# Exploring an antibody interface with venom toxin OcyC11

The target is venom toxin OcyC11 from Opisthacanthus cayaporum: NIPGTCRTHTGIILLSGEEWKDPNHCSTYRCSIFDGEAELEGVTCAAYHVPPHCRLVSAANELYPQCCPTVICSDKSR

The starting antibody Fv, numbered sequentially along each chain, is: VH: QVQLVQSGAEVKKPGASVKVSCKASGYTFTDYFINWMRQAPGQGLEWMGWIKPATGETKYADKFQGRVTFTLDTSISTAYMELSRLRSDDTAVYYCARGAGFATPFDYWGQGTLVTVSS VL: DVVMTQSPLSLPVTLGQPASISCRSSQSLKLPGISPSLHWYLQKPGQSPQLLIYKASNRASGVPDRFSGSGSGTDFTLKISRVEAEDVGVYYCMQSLHFPPTFGQGTKLEIK

In silico complex, binder last:
């Protein structure tokens, strides 16, 4: 291991402060220094509750956060 | 030694704005994110967002988008949180805390700033 | 948002006895290649929160070894092997994997 770097589960080496967006999980990873050690952190999409008149729509071929599902609701003016 | 010192308590009327400061010392200010949380009386903690001092980039929780603004004065290692159009349910203790990244735990917290919103 | 559910909400404990606090998330906190982004804080009376445990099981600097954390997926536990008077306060779990970060409702530990 190179000091001050993180390794992703796919073998990519990140320097401190660098970010990698995983195309397969709609998530992003960042290498940071915490308590003197390089540590990989990650974040992914929010949890969604989908009401009956709504649906989840994902954007294909996008990276985090654009690949996160969006709740689209029909307009029930009647 | 790492320290975050916040500005003093504020009393505001509904519709006003409040600006809370958070002065950092004991570490390189631009190496860590500053996060903002609040805690209503007798209740739990709520994350409001973060600012990255190295770049000025911000991320706000959806609930506060459009009402909260985070700013910096890096020359004095200070972060600011401004909350506008205050209402009574904004009464809370507001905290700043540092994190090593956008998803890391908050290892040092400010002492808190009580903001009271009353008519 | 991911809901973090703590139990119990009130925890009276005799000095010197063990204590255990549960935290359950509404979604898994697993992501490939990283430890669970689940953290524990203690807010002592009249004080700001302080970090106790990060990434489920790592003690923060200066935290006594009587504190330990465990768990994975959706179920996490904070344990205190022997409660001291200074351990009084409200314990919060927090997840930081699913945006936005969310806290549990808190567990108030008191000496009975």
């Amino acid at each position: 291991n190179i000091p001050g770097t993180c390794r992703t589960h796919t073998g990519i080496i990140l320097l401190s402060g660098e970010e990698w967006k995983d195309p397969n999980h709609c998530s992003t990873y960042r290498c940071s220094i915490f308590d003197g050690e390089a540590e990989l952190e990650g974040v992914t999409c929010a949890a969604y509750h989908v009401p009956p008149h709504c649906r989840l729509v994902s954007a294909a071929n996008e990276l985090y956060p654009q690949c996160c599902p969006t709740v689209i609701c029909s307009d029930k003016s009647r | 030694q790492v320290q975050l010192v916040q500005s003093g308590a504020e009393v505001k009327k509904p519709g006003a704005s409040v600006k809370v400061s958070c002065k950092a010392s004991g570490y390189t200010f631009t190496d860590y994110f500053i996060n903002w949380m609040r805690q209503a009386p007798g209740q739990g903690l709520e994350w409001m967002g973060w600012i990255k001092p190295a770049t000025g980039e911000t991320k706000y929780a959806d609930k506060f988008q459009g009402r909260v603004t985070f700013t910096l004065d890096t020359s004095i290692s200070t972060a600011y949180m401004e909350l506008s159009r205050l209402r009574s349910d904004d009464t809370a203790v507001y905290y700043c805390a540092r994190g090593a990244g956008f998803a890391t735990p908050f290892d040092y917290w400010g002492q808190g700033t009580l903001v009271t919103v009353s008519s | 948002d991911v809901v973090m559910t703590q139990s119990p909400l009130s925890l009276p404990v005799t000095l010197g006895q063990p204590a255990s606090i549960s935290c359950r998330s509404s979604q898994s906190l697993k992501l490939p290649g990283i430890s669970p982004s689940l953290h524990w804080y203690l807010q002592k009376p009249g004080q700001s929160p302080q970090l106790l445990i990060y990434k489920a099981s790592n003690r923060a600097s200066g935290v006594p070894d009587r504190f330990s954390g465990s768990g994975s997926g959706t179920d996490f536990t904070l344990k205190i092997s022997r409660v001291e008077a200074e351990d009084v306060g409200v314990y919060y779990c927090m997840q930081s994997l699913h945006f936005p970060p969310t806290f549990g409702q808190g567990t108030k530990l008191e000496i009975k």

All structures and outcomes here are computed predictions, not experimental measurements.

## 1. Heavy A100V and light L97T

Heavy Ala100 touches target Phe34, and its backbone hydrogen-bonds to target Arg30. Light Leu97 packs against target Thr44 and pairs with its backbone. If we make these mutations, do we lose affinity?

No, predicted affinity is kept, and the starting design remains the parent, the best so far. Light Thr97 loses the packing but retains the backbone bond, while heavy Gly101 takes over the bond to target Arg30, which may compensate.

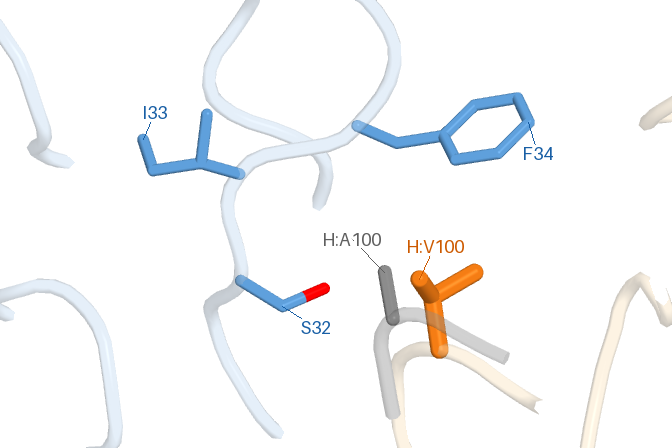
Heavy A100V beside target Ser32, Ile33 and Phe34, with the old side chain gray, the new orange and the target blue. Dashes in these pictures mark polar contacts in a single prediction; some don't hold up in repeat predictions, and the text doesn't count them.

## 2. Heavy A54E/A100V

Heavy Ala54 has no steady contact, while heavy Ala100 meets target Arg30 and Phe34. Should this design bind worse than the parent?

Yes, it is predicted to. Heavy Glu54 only grazes target Arg30, and heavy residues 102–104 lose their backbone bonds to target Glu41. Since design 1 tolerates the valine, the glutamate is the likelier cause.

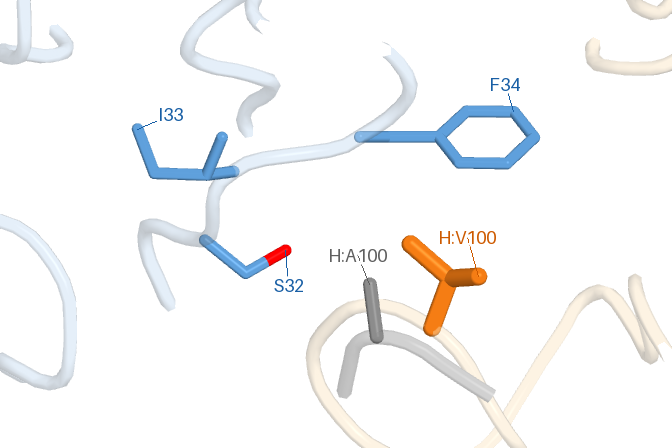
Heavy A100V with target Ser32, Ile33 and Phe34.

## 3. Heavy K52Y/A100V and light P32G

Heavy Lys52 sits near the like-charged target Arg30, and heavy Ala100 against target Phe34. Light Pro32 touches target His9, His25 and Tyr29. Would these mutations strengthen binding?

No, predicted binding weakens sharply, and the complex has no reliable pose. Glycine may loosen CDR-L1, but no single mutation can be blamed.

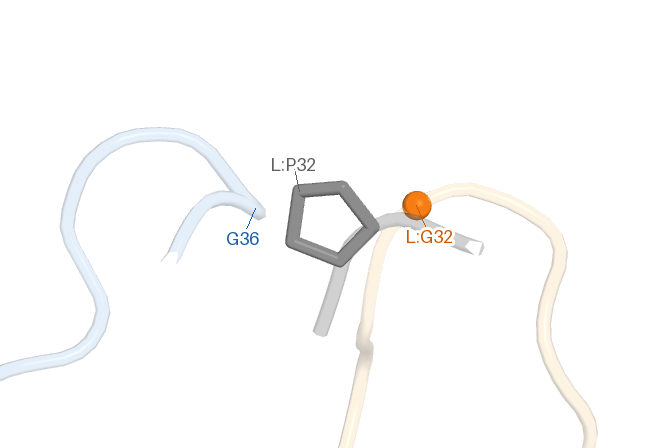
Light P32G near target Gly36, with the parent overlaid on the new pose.

## 4. Heavy T104R and light H98L

Heavy Thr104 bonds through its backbone to target Glu41, and light His98 bonds to the backbone of target Cys45. Do we lose affinity by replacing them?

Yes, predicted affinity falls steeply, leaving the binder's placement uncertain. Arginine may be too bulky despite its complementary charge, and leucine's side chain cannot hydrogen-bond.

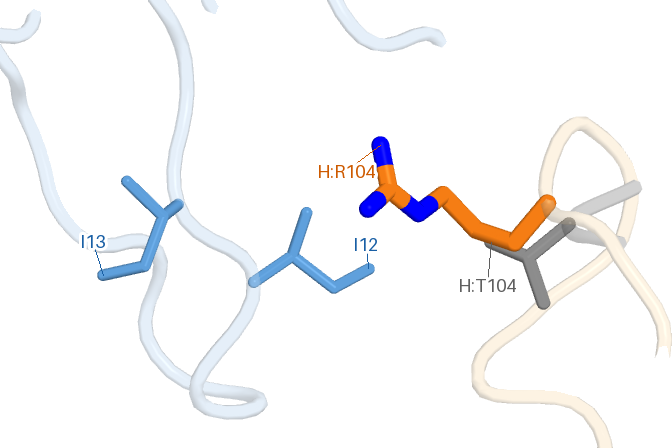
Heavy T104R near target Ile12 and Ile13, with the parent overlaid on the new pose.

## 5. Light G33W/I34H

Light Gly33 brushes target His9 and Leu40, while light Ile34 rests on target Tyr29 and Leu40. Should we expect worse binding from this pair?

Yes, far worse in the prediction, with no dependable pose. Tryptophan may crowd the loop, and histidine may be too polar for this hydrophobic patch.

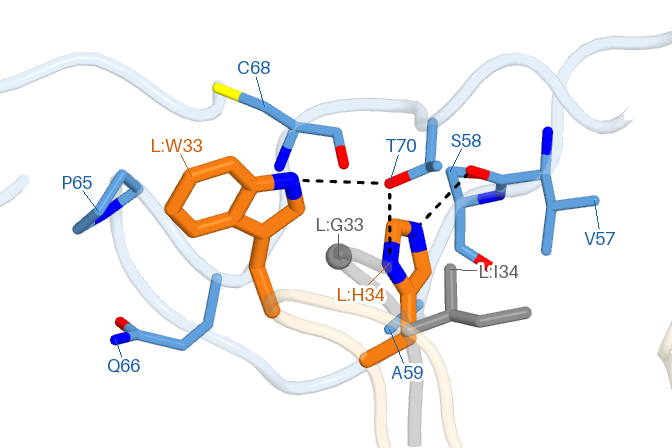
Light G33W/I34H near target Val57, Pro65 and Gln66, with the parent overlaid on the new pose.

## 6. Heavy G101K and light H98E

Heavy Gly101 skims target Arg30, Ser32 and Glu41, and light His98 meets target Thr44 and Cys45. If the binder carried charges here, would binding get stronger?

No, computed binding is much weaker, and no trustworthy arrangement emerges. Lysine could repel target Arg30, while glutamate may be a poor partner for the target backbone.

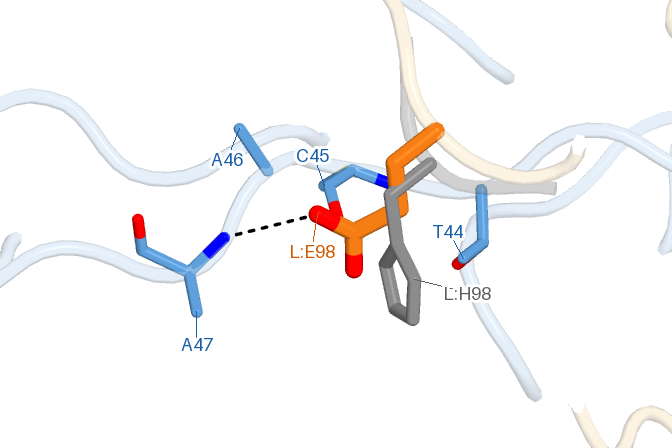
Light H98E with target Thr44, Cys45, Ala46 and Ala47.

## 7. Heavy G101S and light P32Y

Heavy Gly101 lies near target Arg30, and light Pro32 packs against target His9 and His25. Does this pair cost affinity?

Yes, predicted affinity falls. Heavy Ser101 packs against target Arg30, but light Tyr32 gives up target His25, and heavy Phe102 loses its hold on target Glu41. Replacing glycine and proline may disturb the loops' shapes.

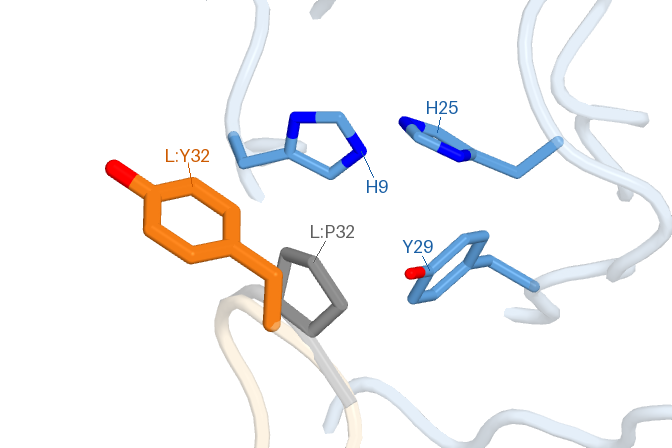
Light P32Y with target His9, His25 and Tyr29.

## 8. Heavy F33Q and light Y54H

Heavy Phe33 hardly reaches target Arg30, while light Tyr54, in the framework, leans on target Phe34. Should this design bind worse?

No, it is expected to bind about the same, so the parent stays. Light His54 still contacts target Phe34, suggesting that another ring can serve, and heavy Gln33 remains peripheral.

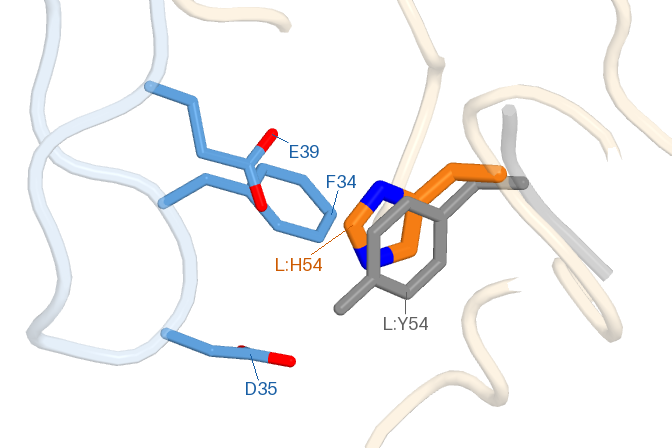
Light Y54H with target Phe34, Asp35 and Glu39.

## 9. Heavy A100Y and light Q27V/P32L

Heavy Ala100 touches target Arg30 and Phe34, light Gln27 target Ala47, and light Pro32 target His9 and His25. Would binding strengthen with these mutations?

No, modelled binding weakens slightly. Heavy Tyr100 hydrogen-bonds to target Ser16 and the Ile33 backbone, but leaves target Phe34. Lost contacts with target His25 and Glu41 may also offset its gains.

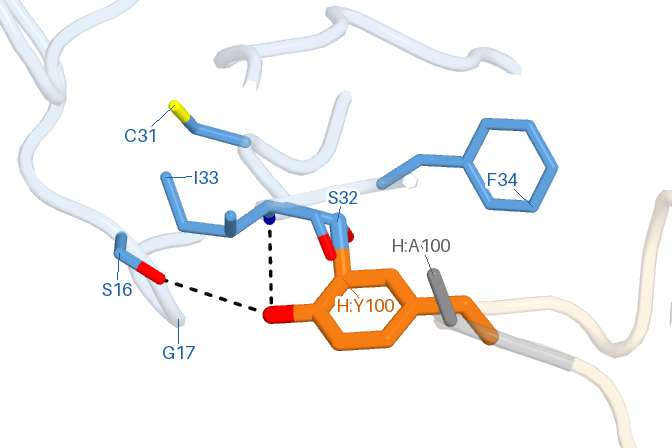
Heavy A100Y with target Ser16, Ser32, Ile33 and Phe34.

## 10. Heavy F33Y and light Y54V

Heavy Phe33 borders target Arg30, and light Tyr54 contacts target Phe34. If we use tyrosine and valine, do we lose affinity?

Yes, predicted affinity drops, even though heavy Tyr33 hydrogen-bonds to target Arg30. Light Val54 still reaches target Phe34 but may cover it less well than a ring. CDR-H3 also loses contacts, so the cause is unsettled.

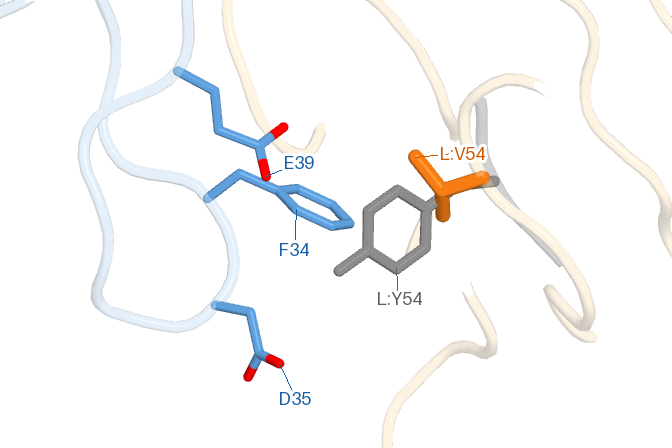
Light Y54V with target Phe34, Asp35 and Glu39.

## 11. Heavy T104S and light A60F

Heavy Thr104 holds target Glu41 through packing and a backbone bond, while light Ala60 has no steady partner. Should this design bind worse than the parent?

No, it is predicted to bind better and becomes the parent. Heavy Ser104 keeps the backbone bond and adds a side-chain bond to target Glu41. Light Phe60 reaches target Phe34 and Asp35. The polar bond, the aromatic packing or both could explain the gain.

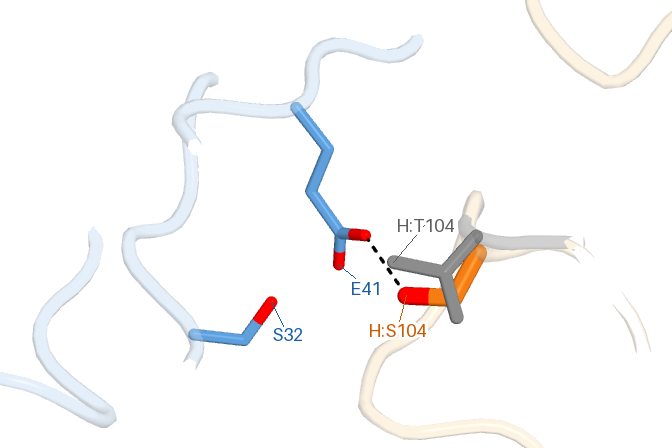
Heavy T104S with target Ser32 and Glu41.

## 12. Light K30D/I34V/F99Y

Light Lys30 makes no lasting contact, light Ile34 covers target Tyr29 and Leu40, and light Phe99 pairs backbones with target Thr44. Would these mutations tighten binding?

No, predicted binding stays about level, and the parent is unchanged. Light Val34 adds target Glu41, and light Tyr99 trades the backbone bond for packing on target Val43. Heavy Phe102 loses contacts, perhaps cancelling any benefit.

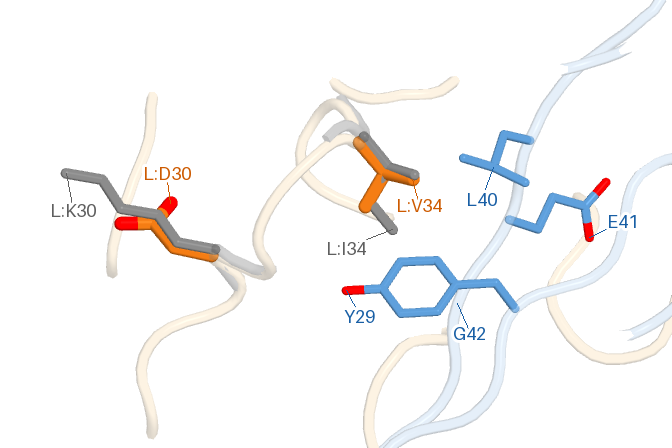
Light K30D/I34V with target Tyr29, Leu40, Glu41 and Gly42.

## 13. Light I34V/H98F

Light Ile34 sits on target Tyr29 and Leu40, while light His98 touches target Thr44 and bonds to the Cys45 backbone. Do we lose affinity here?

No, we gain a little predicted affinity, and both mutations carry forward. Light Phe98 gives up the hydrogen bond and lies across target Thr44, Cys45 and Ala46, while light Val34 again reaches target Glu41. Broader packing plausibly outweighs the lost bond.

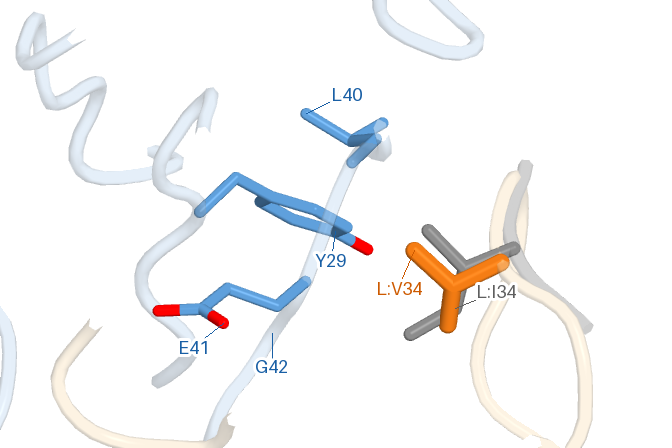
Light I34V with target Tyr29, Leu40, Glu41 and Gly42.

## 14. Light L31V/V34L

Light Leu31 contacts target Tyr29, Gly42 and Thr44, and light Val34 contacts target Tyr29, Leu40 and Glu41. Should swapping them worsen binding?

Yes, predicted binding is far worse, and the pose becomes unreliable. Both positions stay hydrophobic, which suggests that length and branching matter around target Tyr29.

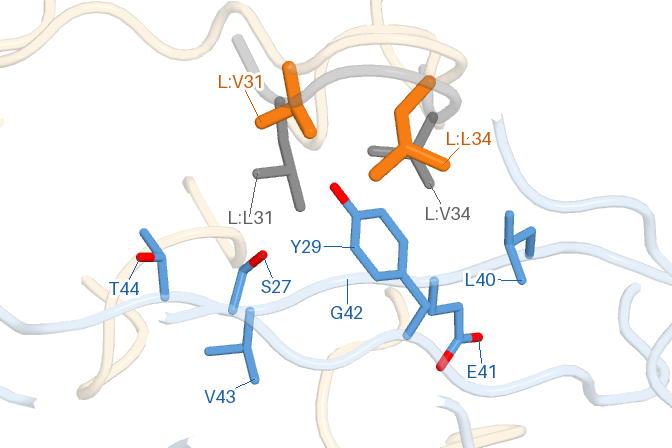
Light L31V/V34L with target Tyr29, Leu40, Gly42 and Thr44.

## 15. Heavy A100Q and light S96I

Heavy Ala100 packs against target Phe34, and light Ser96 grazes target Gly42 and Val43. Would these larger side chains strengthen binding?

No, computed binding weakens. Heavy Gln100 meets target Ser32 instead of Phe34, and light Ile96 adds no packing. As in design 9, leaving target Phe34 may be costly.

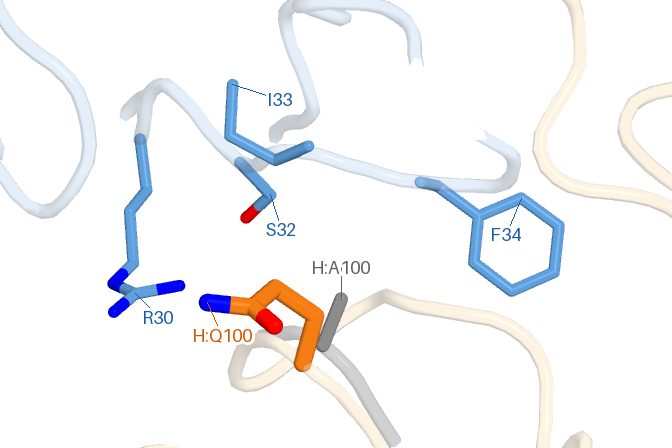
Heavy A100Q with target Arg30, Ser32, Ile33 and Phe34.

## 16. Light S96T/F99Y/P101F

In this parent, light Ser96 skims target Gly42 and Val43, light Phe99 brushes target Val43, Thr44 and Tyr64, and light Pro101 has no steady contact. Does changing them cost affinity?

No, predicted affinity rises, making this the parent. Light Tyr99 packs against target Val43, while light Thr96 and Phe101 gain no contacts. They might support the shape of CDR-L3, but contacts alone do not explain the gain.

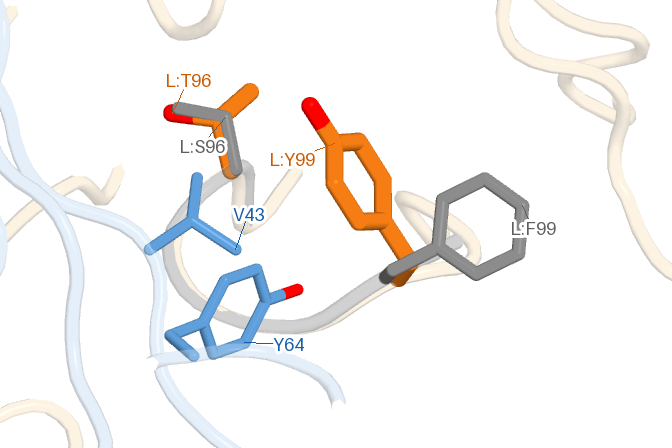
Light S96T/F99Y with target Val43 and Tyr64.

## 17. Light L31F/Y99M

Light Leu31 touches target Tyr29, Gly42 and Thr44, and light Tyr99 touches target Val43. Should this design bind worse than the parent?

Yes, according to the prediction. Light Phe31 adds target Ser27 and light Met99 retains target Val43, but heavy Phe102 stops packing against target Glu41 and Gly42. The larger ring may displace its neighbours.

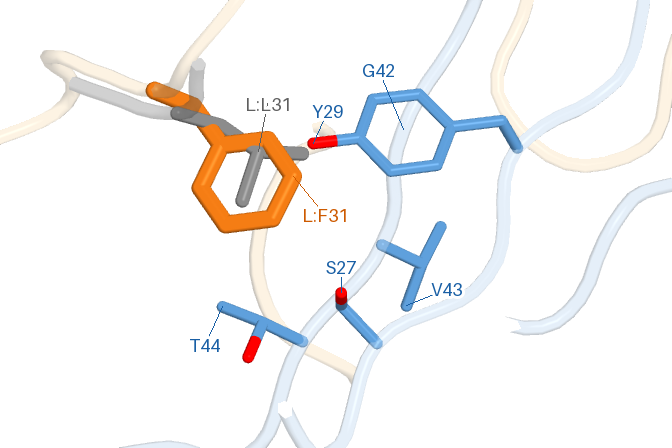
Light L31F with target Ser27, Tyr29, Gly42 and Thr44.

## 18. Heavy S104T and light V34I

Heavy Ser104 hydrogen-bonds to target Glu41, which light Val34 also touches. Would restoring the starting residues strengthen binding?

No, predicted binding is about the same, and the parent stays. Heavy Thr104 exchanges the side-chain bond for packing, and light Ile34 keeps target Tyr29 and Leu40. This suggests that the gains in designs 11 and 13 may owe more to their phenylalanines, though neither is tested alone.

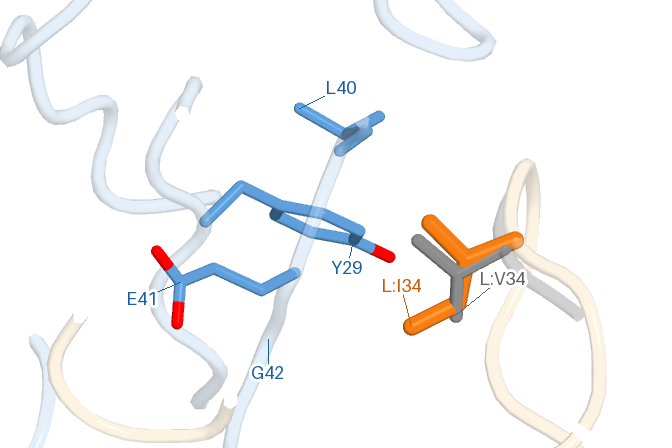
Light V34I with target Tyr29, Leu40, Glu41 and Gly42.

## 19. Heavy F33K/F102Y/P105V

Heavy Phe33 borders target Arg30, heavy Phe102 spans target Thr28–Arg30 and Glu41–Val43, and heavy Pro105 meets target Phe34. If we mutate them together, do we lose affinity?

Yes, predicted affinity falls greatly, without a credible pose. The added hydroxyl may not fit, lysine may repel target Arg30, or losing proline may loosen CDR-H3.

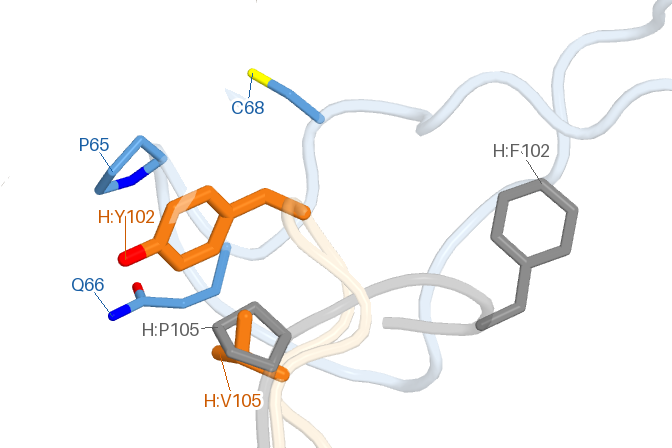
Heavy F102Y/P105V near target Pro65, Gln66 and Cys68, with the parent overlaid on the new pose.

## What this target wants from a binder

Design 16 ranks highest, with a confidently modelled interface and far better predicted binding than the start. It carries heavy T104S and light I34V/A60F/S96T/H98F/F99Y/P101F.

Its sequence is: VH: QVQLVQSGAEVKKPGASVKVSCKASGYTFTDYFINWMRQAPGQGLEWMGWIKPATGETKYADKFQGRVTFTLDTSISTAYMELSRLRSDDTAVYYCARGAGFASPFDYWGQGTLVTVSS VL: DVVMTQSPLSLPVTLGQPASISCRSSQSLKLPGVSPSLHWYLQKPGQSPQLLIYKASNRFSGVPDRFSGSGSGTDFTLKISRVEAEDVGVYYCMQTLFYPFTFGQGTKLEIK

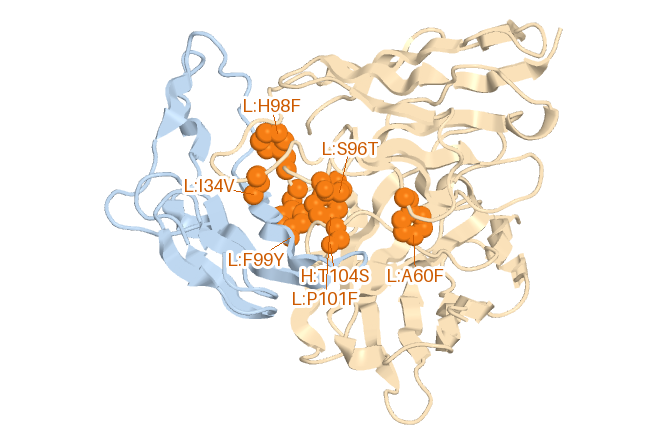
The final complex, with the target pale blue, the binder pale orange and side chains that differ from the start as orange spheres.

In CDR-H3, the predictions favor heavy Phe102 lying across the target's strands, with small neighbours: glycine at heavy 101, and serine or threonine at heavy 104. The backbone of this loop holds target Glu41. Around target Phe34, they favor alanine or valine at heavy 100, heavy Pro105, and rings at light 54 and 60.

Around target Tyr29, they favor light Leu31, light Pro32, and valine or isoleucine at light 34. Along target Val43–Ala46, they favor aromatics at light 98 and 99, beside the backbone bond from light 97.

Designs fare worse with long, positively charged side chains at heavy 101 or 104, long side chains at heavy 100, or replacements at light 31–33. Because mutations come in groups, these preferences are inferences. Overall, the predictions favor adding packing at the edges while preserving the fit of CDR-H3 and CDR-L1.